# Designing a minibinder for a VOC domain-containing protein

The target is a VOC domain-containing protein from Enterobacterales.

Target sequence: MFSYVMLGTNDLSTAIRFYDPLMELLGHPQAGRNEEGASWGTFCDNHTTGLCIGRPFNRQRAGIGNGTMVALNARSFEHIQQLHALALNLGGTDEGVPDHRPQYGQGFHSAYVRDPDGNKVAFVYYAGEG

Starting binder sequence: SPVMVRLLVRNKDGKRFYMFALAPSRDEVEEIAKSFAEKMGVTLLDYRPLKEGEKPSDFIDNN

Structure prediction before any mutation:
Amino acid sequence: MFSYVMLGTNDLSTAIRFYDPLMELLGHPQAGRNEEGASWGTFCDNHTTGLCIGRPFNRQRAGIGNGTMVALNARSFEHIQQLHALALNLGGTDEGVPDHRPQYGQGFHSAYVRDPDGNKVAFVYYAGEG
Amino acid sequence: SPVMVRLLVRNKDGKRFYMFALAPSRDEVEEIAKSFAEKMGVTLLDYRPLKEGEKPSDFIDNN
Repeated sequence: MFSYVMLGTNDLSTAIRFYDPLMELLGHPQAGRNEEGASWGTFCDNHTTGLCIGRPFNRQRAGIGNGTMVALNARSFEHIQQLHALALNLGGTDEGVPDHRPQYGQGFHSAYVRDPDGNKVAFVYYAGEG
Repeated sequence: SPVMVRLLVRNKDGKRFYMFALAPSRDEVEEIAKSFAEKMGVTLLDYRPLKEGEKPSDFIDNN
């Protein structure tokens, strides 16, 4: 579905320190980094699935698109707990503790954080039927 | 220099799993592990720094 999602940062080194361990725990290898940004996931041929963090192209300060969130697949509820806890340790802000949230679907489990730039990120898992 | 700590924890339901926290230095591993487990509301059963070559993703399935 997506080739990649781009999130903005005002402090690239801090963003990389946040995303490197989290993406590794999610099983998404770092694909590249330079002075303008970093990326994780698969970026080869026409088979891309990635997350990118970078400074805005227009050179203005990065802002948060109100109502925007990126949800990342976890493998279990325990994996959500691992990801949420690590994100908070790395400088993220809690936006929703790991929990069962059946109002969004049978067996839906999720947790929510904001990264150091305030971008909202979710970790999600559909137990059983999906 | 910072070091990743692997924590073996138990939740309120008695399930055991690993968690991870970055400690600012090897001297702070114990303090970080204990305070992190308390903050997360889990029982700390064991902890250690990751060994050379280990990654958090090696432990996501609880073996």

All structures and outcomes here are computed predictions, not measurements, and real binding may differ.

## The binder's C-terminal loop and second strand

The first variant carries S57D and I60R, and its predicted binding is much weaker than that of the starting design. In the original loop, binder Ser57 hydrogen-bonds to target Glu24, while binder Ile60 rests against target Leu25, Arg75 and His79. The variant has no reliable placement on the target. Charge repulsion is a plausible cause, since the mutations would bring an aspartate near a glutamate and an arginine near another arginine. The starting sequence remains the working design.

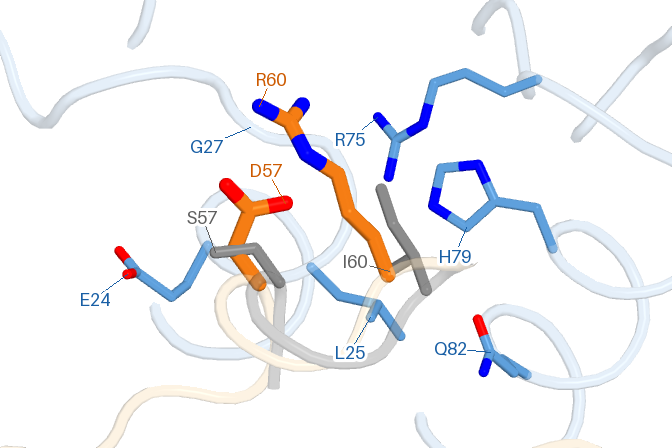
S57D and I60R near target Glu24, Leu25, Arg75 and His79, with old side chains in gray, new ones in orange and target residues in blue. Here and below, any dashes link polar atoms that lie close in one sampled model; the text counts only contacts that most of the models share.

With F20M and A21K in the second strand, computed binding goes down sharply. Binder Phe20 normally lies against target Leu25, and binder Ala21 just grazes target Leu86 and Asn89. No dependable complex emerges for the variant. Losing the aromatic ring or placing a charge beside a leucine could each be costly, but we cannot separate the two, and neither mutation is kept.

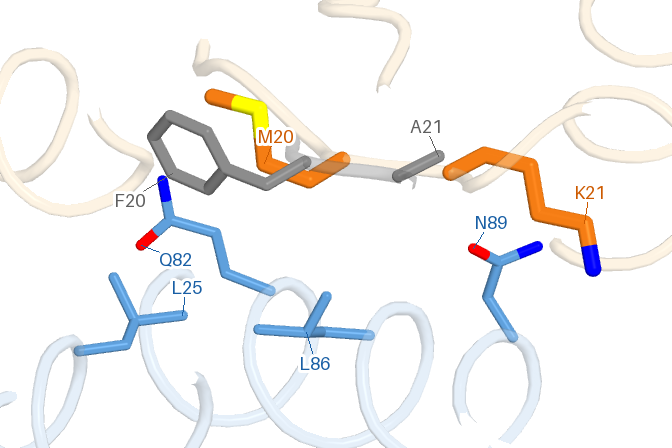
F20M and A21K with target Leu25, Gln82, Leu86 and Asn89.

Back in the loop, I60V with D61R gives a better predicted binder. The smaller valine keeps the contact with target His79 but lets go of target Leu25 and Arg75. Binder position 61 changes partners: the aspartate formed a salt bridge with target Arg75, and the arginine forms one with target Glu78. Farther away, binder Ala21 settles against target Asn89 and binder Met40 against target Leu88, so the benefit may come from a better seating of the whole binder. Both mutations enter the working design.

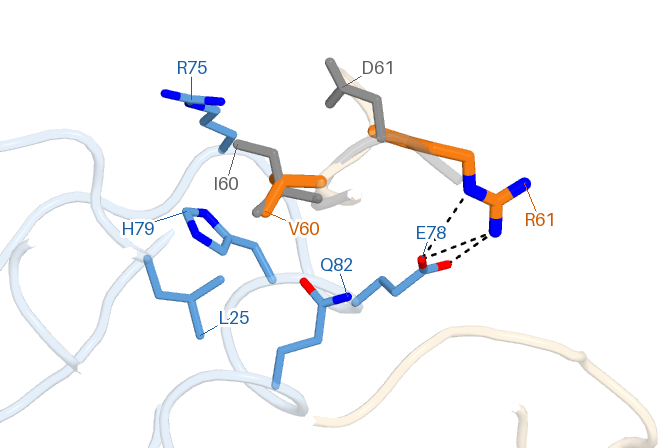
I60V and D61R with target Leu25, Arg75, Glu78, His79 and Gln82.

## Contacts along the target's helices

The combination of M4L, M40E and N63M is expected to reduce affinity. Binder Met4 reaches target Pro21 and Leu86, whereas leucine reaches only Pro21. Binder Met40 covers target Ala85 and Leu88, and glutamate retains only Ala85. At the binder's tip, methionine loses the contact that Asn63 made with target Ser76. Binder Phe17, Met19 and Ala21 also each lose some contact. This general loosening probably explains the result, with a carboxylate being an unlikely match for that nonpolar patch. The working design is unchanged.

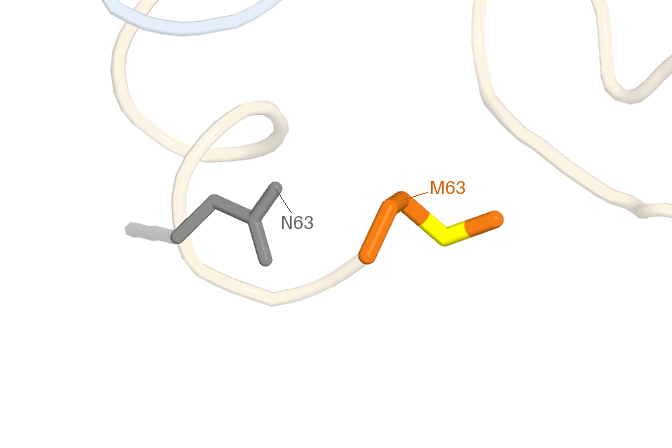
N63M with the old binder overlaid on the new pose, where no target residue is near enough to be drawn.

Predicted binding is weaker with F17R, F36H and N63Q. Arginine at binder position 17 preserves the phenylalanine's contacts with target Glu78 and Gln81, and adds a hydrogen bond to Gln81. However, histidine at binder position 36 keeps target Ala85 while losing Asn89, and binder Gln63 only brushes target Ser76. The new hydrogen bond apparently does not make up for what is given away, and the variant is set aside.

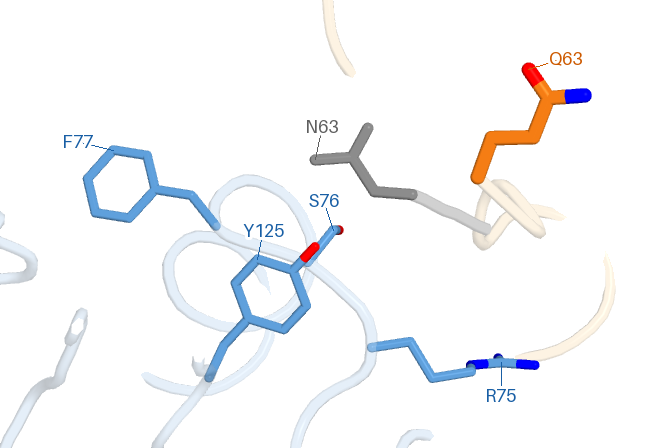
N63Q with target Arg75, Ser76, Phe77 and Tyr125.

R16V with S57R yields a poorer predicted binder. Binder position 16 is at the fringe of target Glu78 with either side chain. The visible change is at binder position 57, where serine hydrogen-bonds to target Glu24, including through the backbone, and also touches target Leu25. Arginine trades these hydrogen bonds and the Leu25 contact for a salt bridge to Glu24. The charges are complementary, but a long, flexible side chain may hold the loop less precisely. Neither mutation is retained.

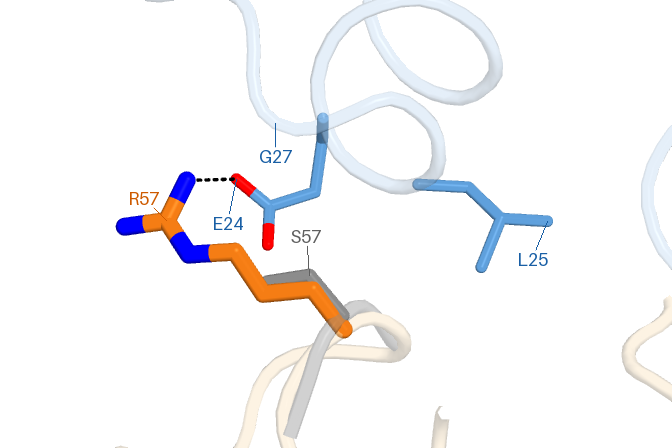
S57R with target Glu24, Leu25 and Gly27.

When F17H, L22K and P56A are introduced together, computed binding goes down. Binder His17 still meets target Glu78 and Gln81, and binder Lys22 keeps the leucine's backbone hydrogen bond to target Asn89 and its contact with target Leu90. The loop changes more. Binder Pro56 lay against target Leu25, but alanine instead makes a backbone hydrogen bond to target Glu24, while binder Ser57 loses its own. Binder Phe20 gains a contact with target Gln82. Removing the proline may unsettle the loop, although the contacts single out no cause. The working design stays as it is.

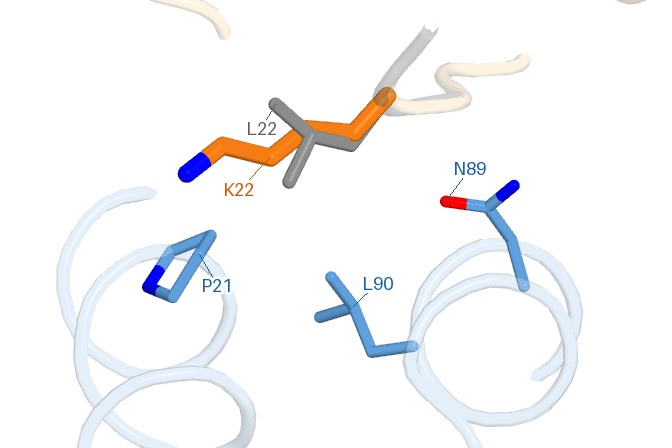
L22K with target Pro21, Asn89 and Leu90.

## The strand and loop around target Gln82 and Asn89

The set L22R, F59Y and N62D is expected to enhance affinity. Binder Arg22 preserves the backbone hydrogen bond to target Asn89 and the contact with target Leu90, presumably using its aliphatic stem much as leucine did. Binder position 59, previously at the edge of target Gln82, now makes a backbone hydrogen bond to it. Binder Asp62 turns a glancing contact with target Arg75 into a salt bridge, while the one between binder Arg61 and target Glu78 disappears. The new polar contacts may account for the gain, though no mutation is tested alone. All three are carried forward.

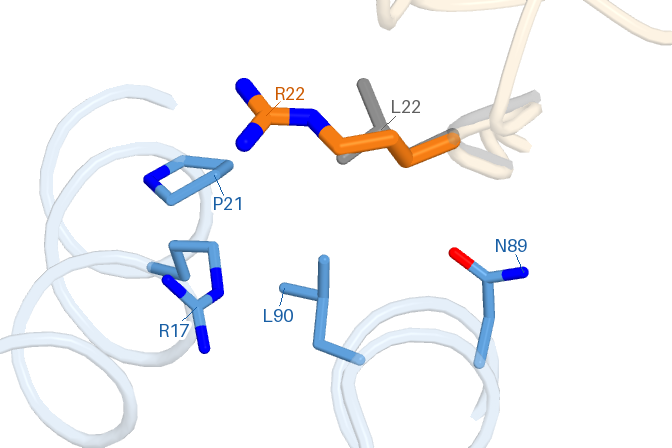
L22R with target Arg17, Pro21, Asn89 and Leu90.

Y18N paired with A21L makes a far poorer predicted binder, with no trustworthy pose. In the working design, binder Tyr18 makes a backbone hydrogen bond to target Gln82 and binder Ala21 touches target Asn89. A backbone bond does not itself require tyrosine, but asparagine is less suited to a strand and might disturb the structure that presents it. That remains an inference, and the pair is dropped.

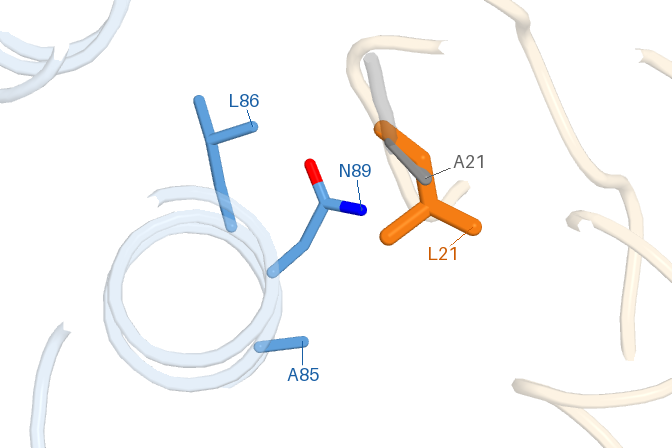
A21L near target Ala85, Leu86 and Asn89, with the variant overlaid on the earlier design's pose.

For Y59S and D62A, predicted binding is much weaker, and the binder's position becomes uncertain. Alanine cannot maintain the salt bridge from binder Asp62 to target Arg75, although earlier designs docked without it. Binder Tyr59 bonds to target Gln82 through the backbone, so its ring may matter mainly for supporting the loop, which serine could hardly do. The working design keeps both of its residues.

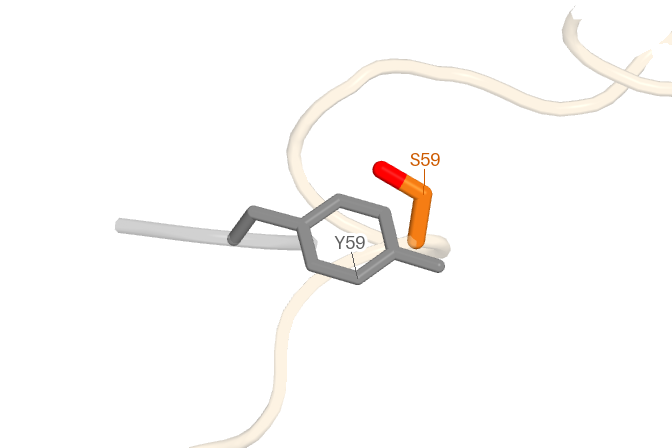
Y59S with the variant overlaid on the earlier design's pose, where no target residue lies close enough to be shown.

Computed binding goes down with A21Y and F36Y. Locally, both look reasonable: binder Tyr21 still touches target Asn89, and binder Tyr36 keeps the contacts with target Ala85 and Asn89 while adding hydrogen bonds to the backbone of Ala85 and Leu86. Binder Lys15 also reaches target Glu78. However, binder Met19 loses target Ala85, binder Met40 loses target Leu88, and binder Tyr59 no longer bonds to target Gln82. The added bulk may push neighboring residues off the helix, and the variant is not adopted.

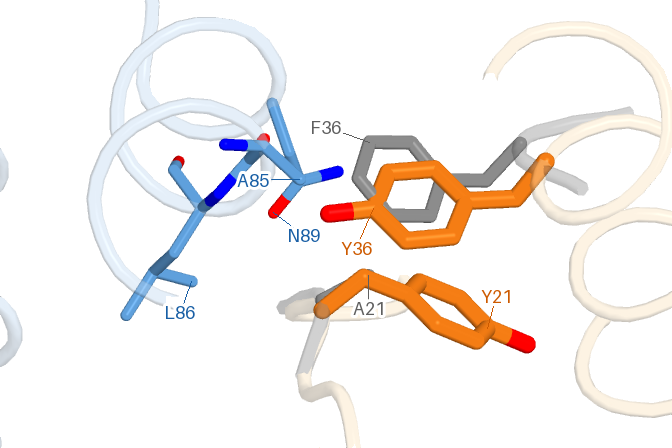
F36Y and A21Y with target Ala85, Leu86 and Asn89.

S57F with Y59N is expected to reduce affinity greatly. Phenylalanine lacks the hydroxyl that binder Ser57 can offer target Glu24, and asparagine removes the ring from binder position 59, whose backbone bonded to target Gln82. No credible bound arrangement is found, perhaps because the loop is disturbed in both places at once. Neither mutation goes forward.

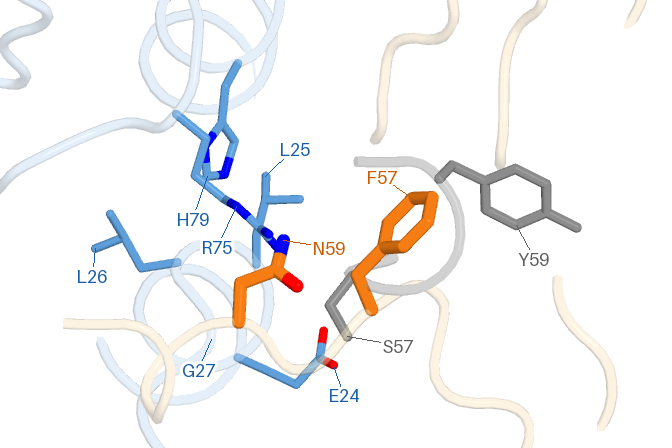
S57F and Y59N near target Glu24, Leu25, Arg75 and His79, with the variant overlaid on the earlier design's pose.

With M19L and A21L, predicted binding is stronger. Binder Met19 touched target Ala85, and leucine keeps this contact while also reaching target Gln82. Binder Leu21 lies against target Asn89, as the alanine did. Binder Met4 loses target Leu86 and binder Tyr59 loses its bond to target Gln82, so the gain plausibly reflects a snugger nonpolar fit along the strand. Leucine can evidently be accommodated at binder position 21, which points to Y18N, or to that particular pairing, as the earlier problem. Both leucines join the working design.

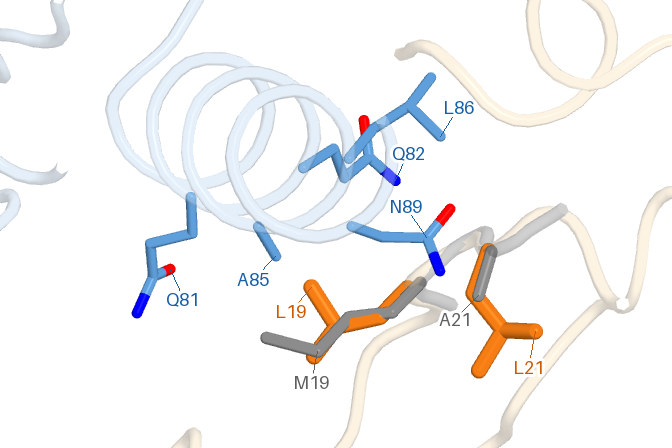
M19L and A21L with target Gln81, Gln82, Ala85, Leu86 and Asn89.

## The edges of the interface

R22A together with S57N sends computed binding steeply down, leaving no well-defined complex. In the working design, binder Arg22 hydrogen-bonds to the backbone of target Arg17, in addition to its contacts with target Asn89 and Leu90. Alanine could keep a backbone bond but lacks the reach for the rest. Asparagine at binder position 57 is still polar, yet may not reproduce the serine's geometry at target Glu24. Either loss could be decisive, and both mutations are discarded.

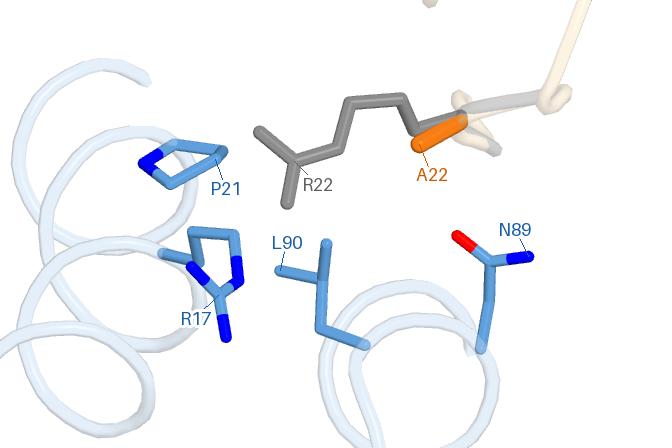
R22A near target Arg17, Pro21, Asn89 and Leu90, with the variant overlaid on the earlier design's pose.

The variant with P56L and R61N is a poorer predicted binder. Binder Pro56 and Arg61 only skim the target at this stage. Leucine makes fuller contact with target Pro21, Glu24 and Leu25 and a backbone hydrogen bond to Glu24, while asparagine makes one to target Ser76. Binder Met4, Phe20 and Tyr59 regain contacts too. Against this, binder Leu19 loses target Ala85, binder Lys55 leaves target Glu24, and binder Ser57 loses its backbone bond to Glu24. The original loop arrangement may be worth more than the added contacts, and the working design keeps it.

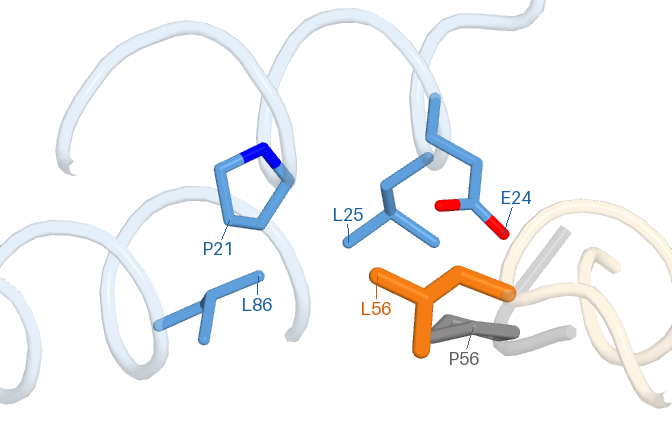
P56L with target Pro21, Glu24, Leu25 and Leu86.

Combining I32E with P56L and R61N gives weaker predicted binding than the working design. Binder position 32, in the first helix, has no persistent target contact as either isoleucine or glutamate. Binder Leu56 and Asn61 behave as before, and binder Lys15, Phe20 and Tyr59 pick up contacts. Binder Lys55 again leaves target Glu24, and binder Ser57 now loses all hydrogen bonding to it. The repetition strengthens the suspicion that the grip on Glu24 matters. This variant is also passed over.

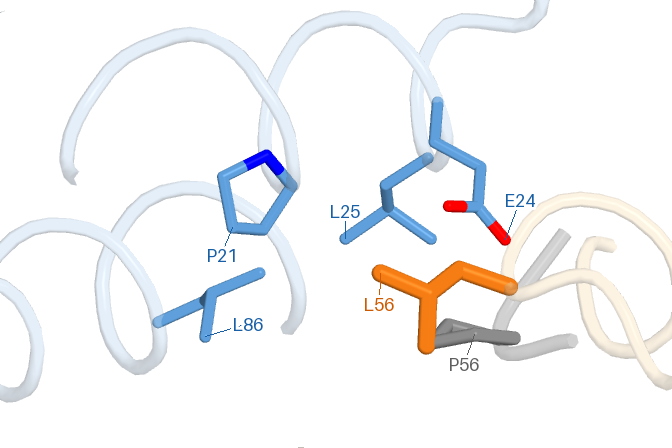
P56L in the variant containing I32E, with target Pro21, Glu24, Leu25 and Leu86.

F17Y and L19T make predicted binding far weaker, with no convincing docking. Binder Phe17 had rested against target Glu78 and Gln81, and binder Leu19 against target Gln82 and Ala85. Threonine is shorter and more polar, and probably covers the alanine poorly, although the tyrosine's hydroxyl may also contribute. Neither is kept.

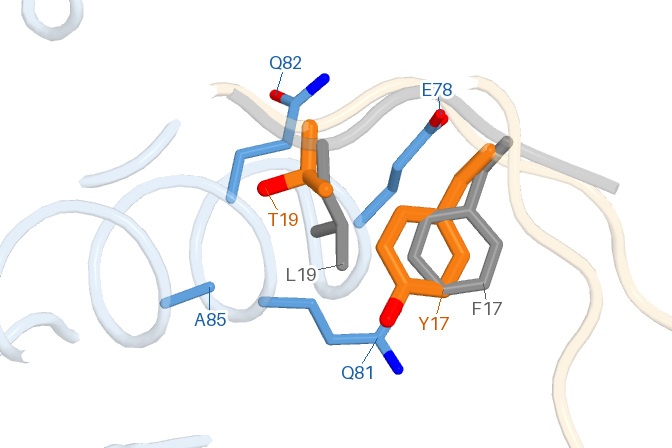
F17Y and L19T with target Glu78, Gln81, Gln82 and Ala85.

## The interface as a whole

The best design overall carries M19L, A21L, L22R, F59Y, I60V, D61R and N62D. Its predicted binding is much stronger than that of the starting design, and its interface is modelled with confidence.

Final binder sequence: SPVMVRLLVRNKDGKRFYLFLRAPSRDEVEEIAKSFAEKMGVTLLDYRPLKEGEKPSDYVRDN

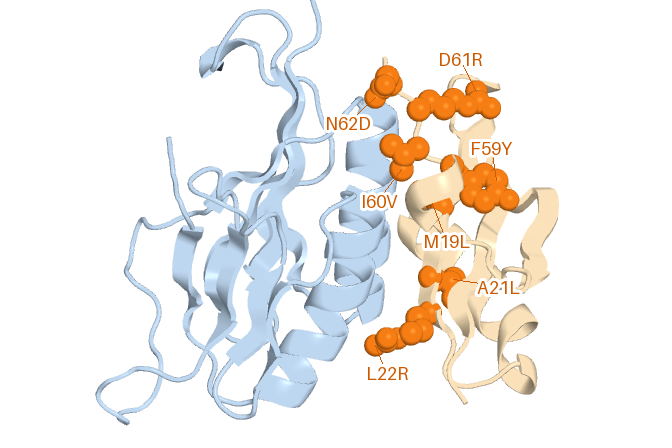
The final complex, with the target in pale blue, the binder in pale orange and side chains that differ from the start as orange spheres.

The predictions favor a largely nonpolar binder surface along the target helix from Glu78 to Leu90. On the binder, this means phenylalanine at 17 and 36, leucine at 19 and 21, and methionine at 40, with Met4 reaching across to target Pro21. Backbone hydrogen bonds from binder Tyr18 and Arg22 to target Gln82 and Asn89 align the strand. Binder position 22 seems to suit a side chain long enough to touch target Leu90, and arginine also reaches the backbone of target Arg17.

In the binder's loop, the favored arrangement is a small hydroxyl-bearing Ser57 at target Glu24, flanked by Lys55 and Pro56, with an aromatic residue at 59. Binder Val60 sits against target Arg75 and His79, and binder Asn63 meets target Arg75, Ser76 and Tyr125. The salt bridges from binder positions 61 and 62 come and go, and appear less essential.

Because mutations always come in groups, the cautions are inferences. The predictions argue against replacing binder Ser57 or Pro56, shrinking binder Tyr18 or Tyr59, and putting polar or charged side chains against target Ala85, Leu86 and Leu88. They also disfavor gaining a hydrogen bond or salt bridge at the expense of the surrounding fit.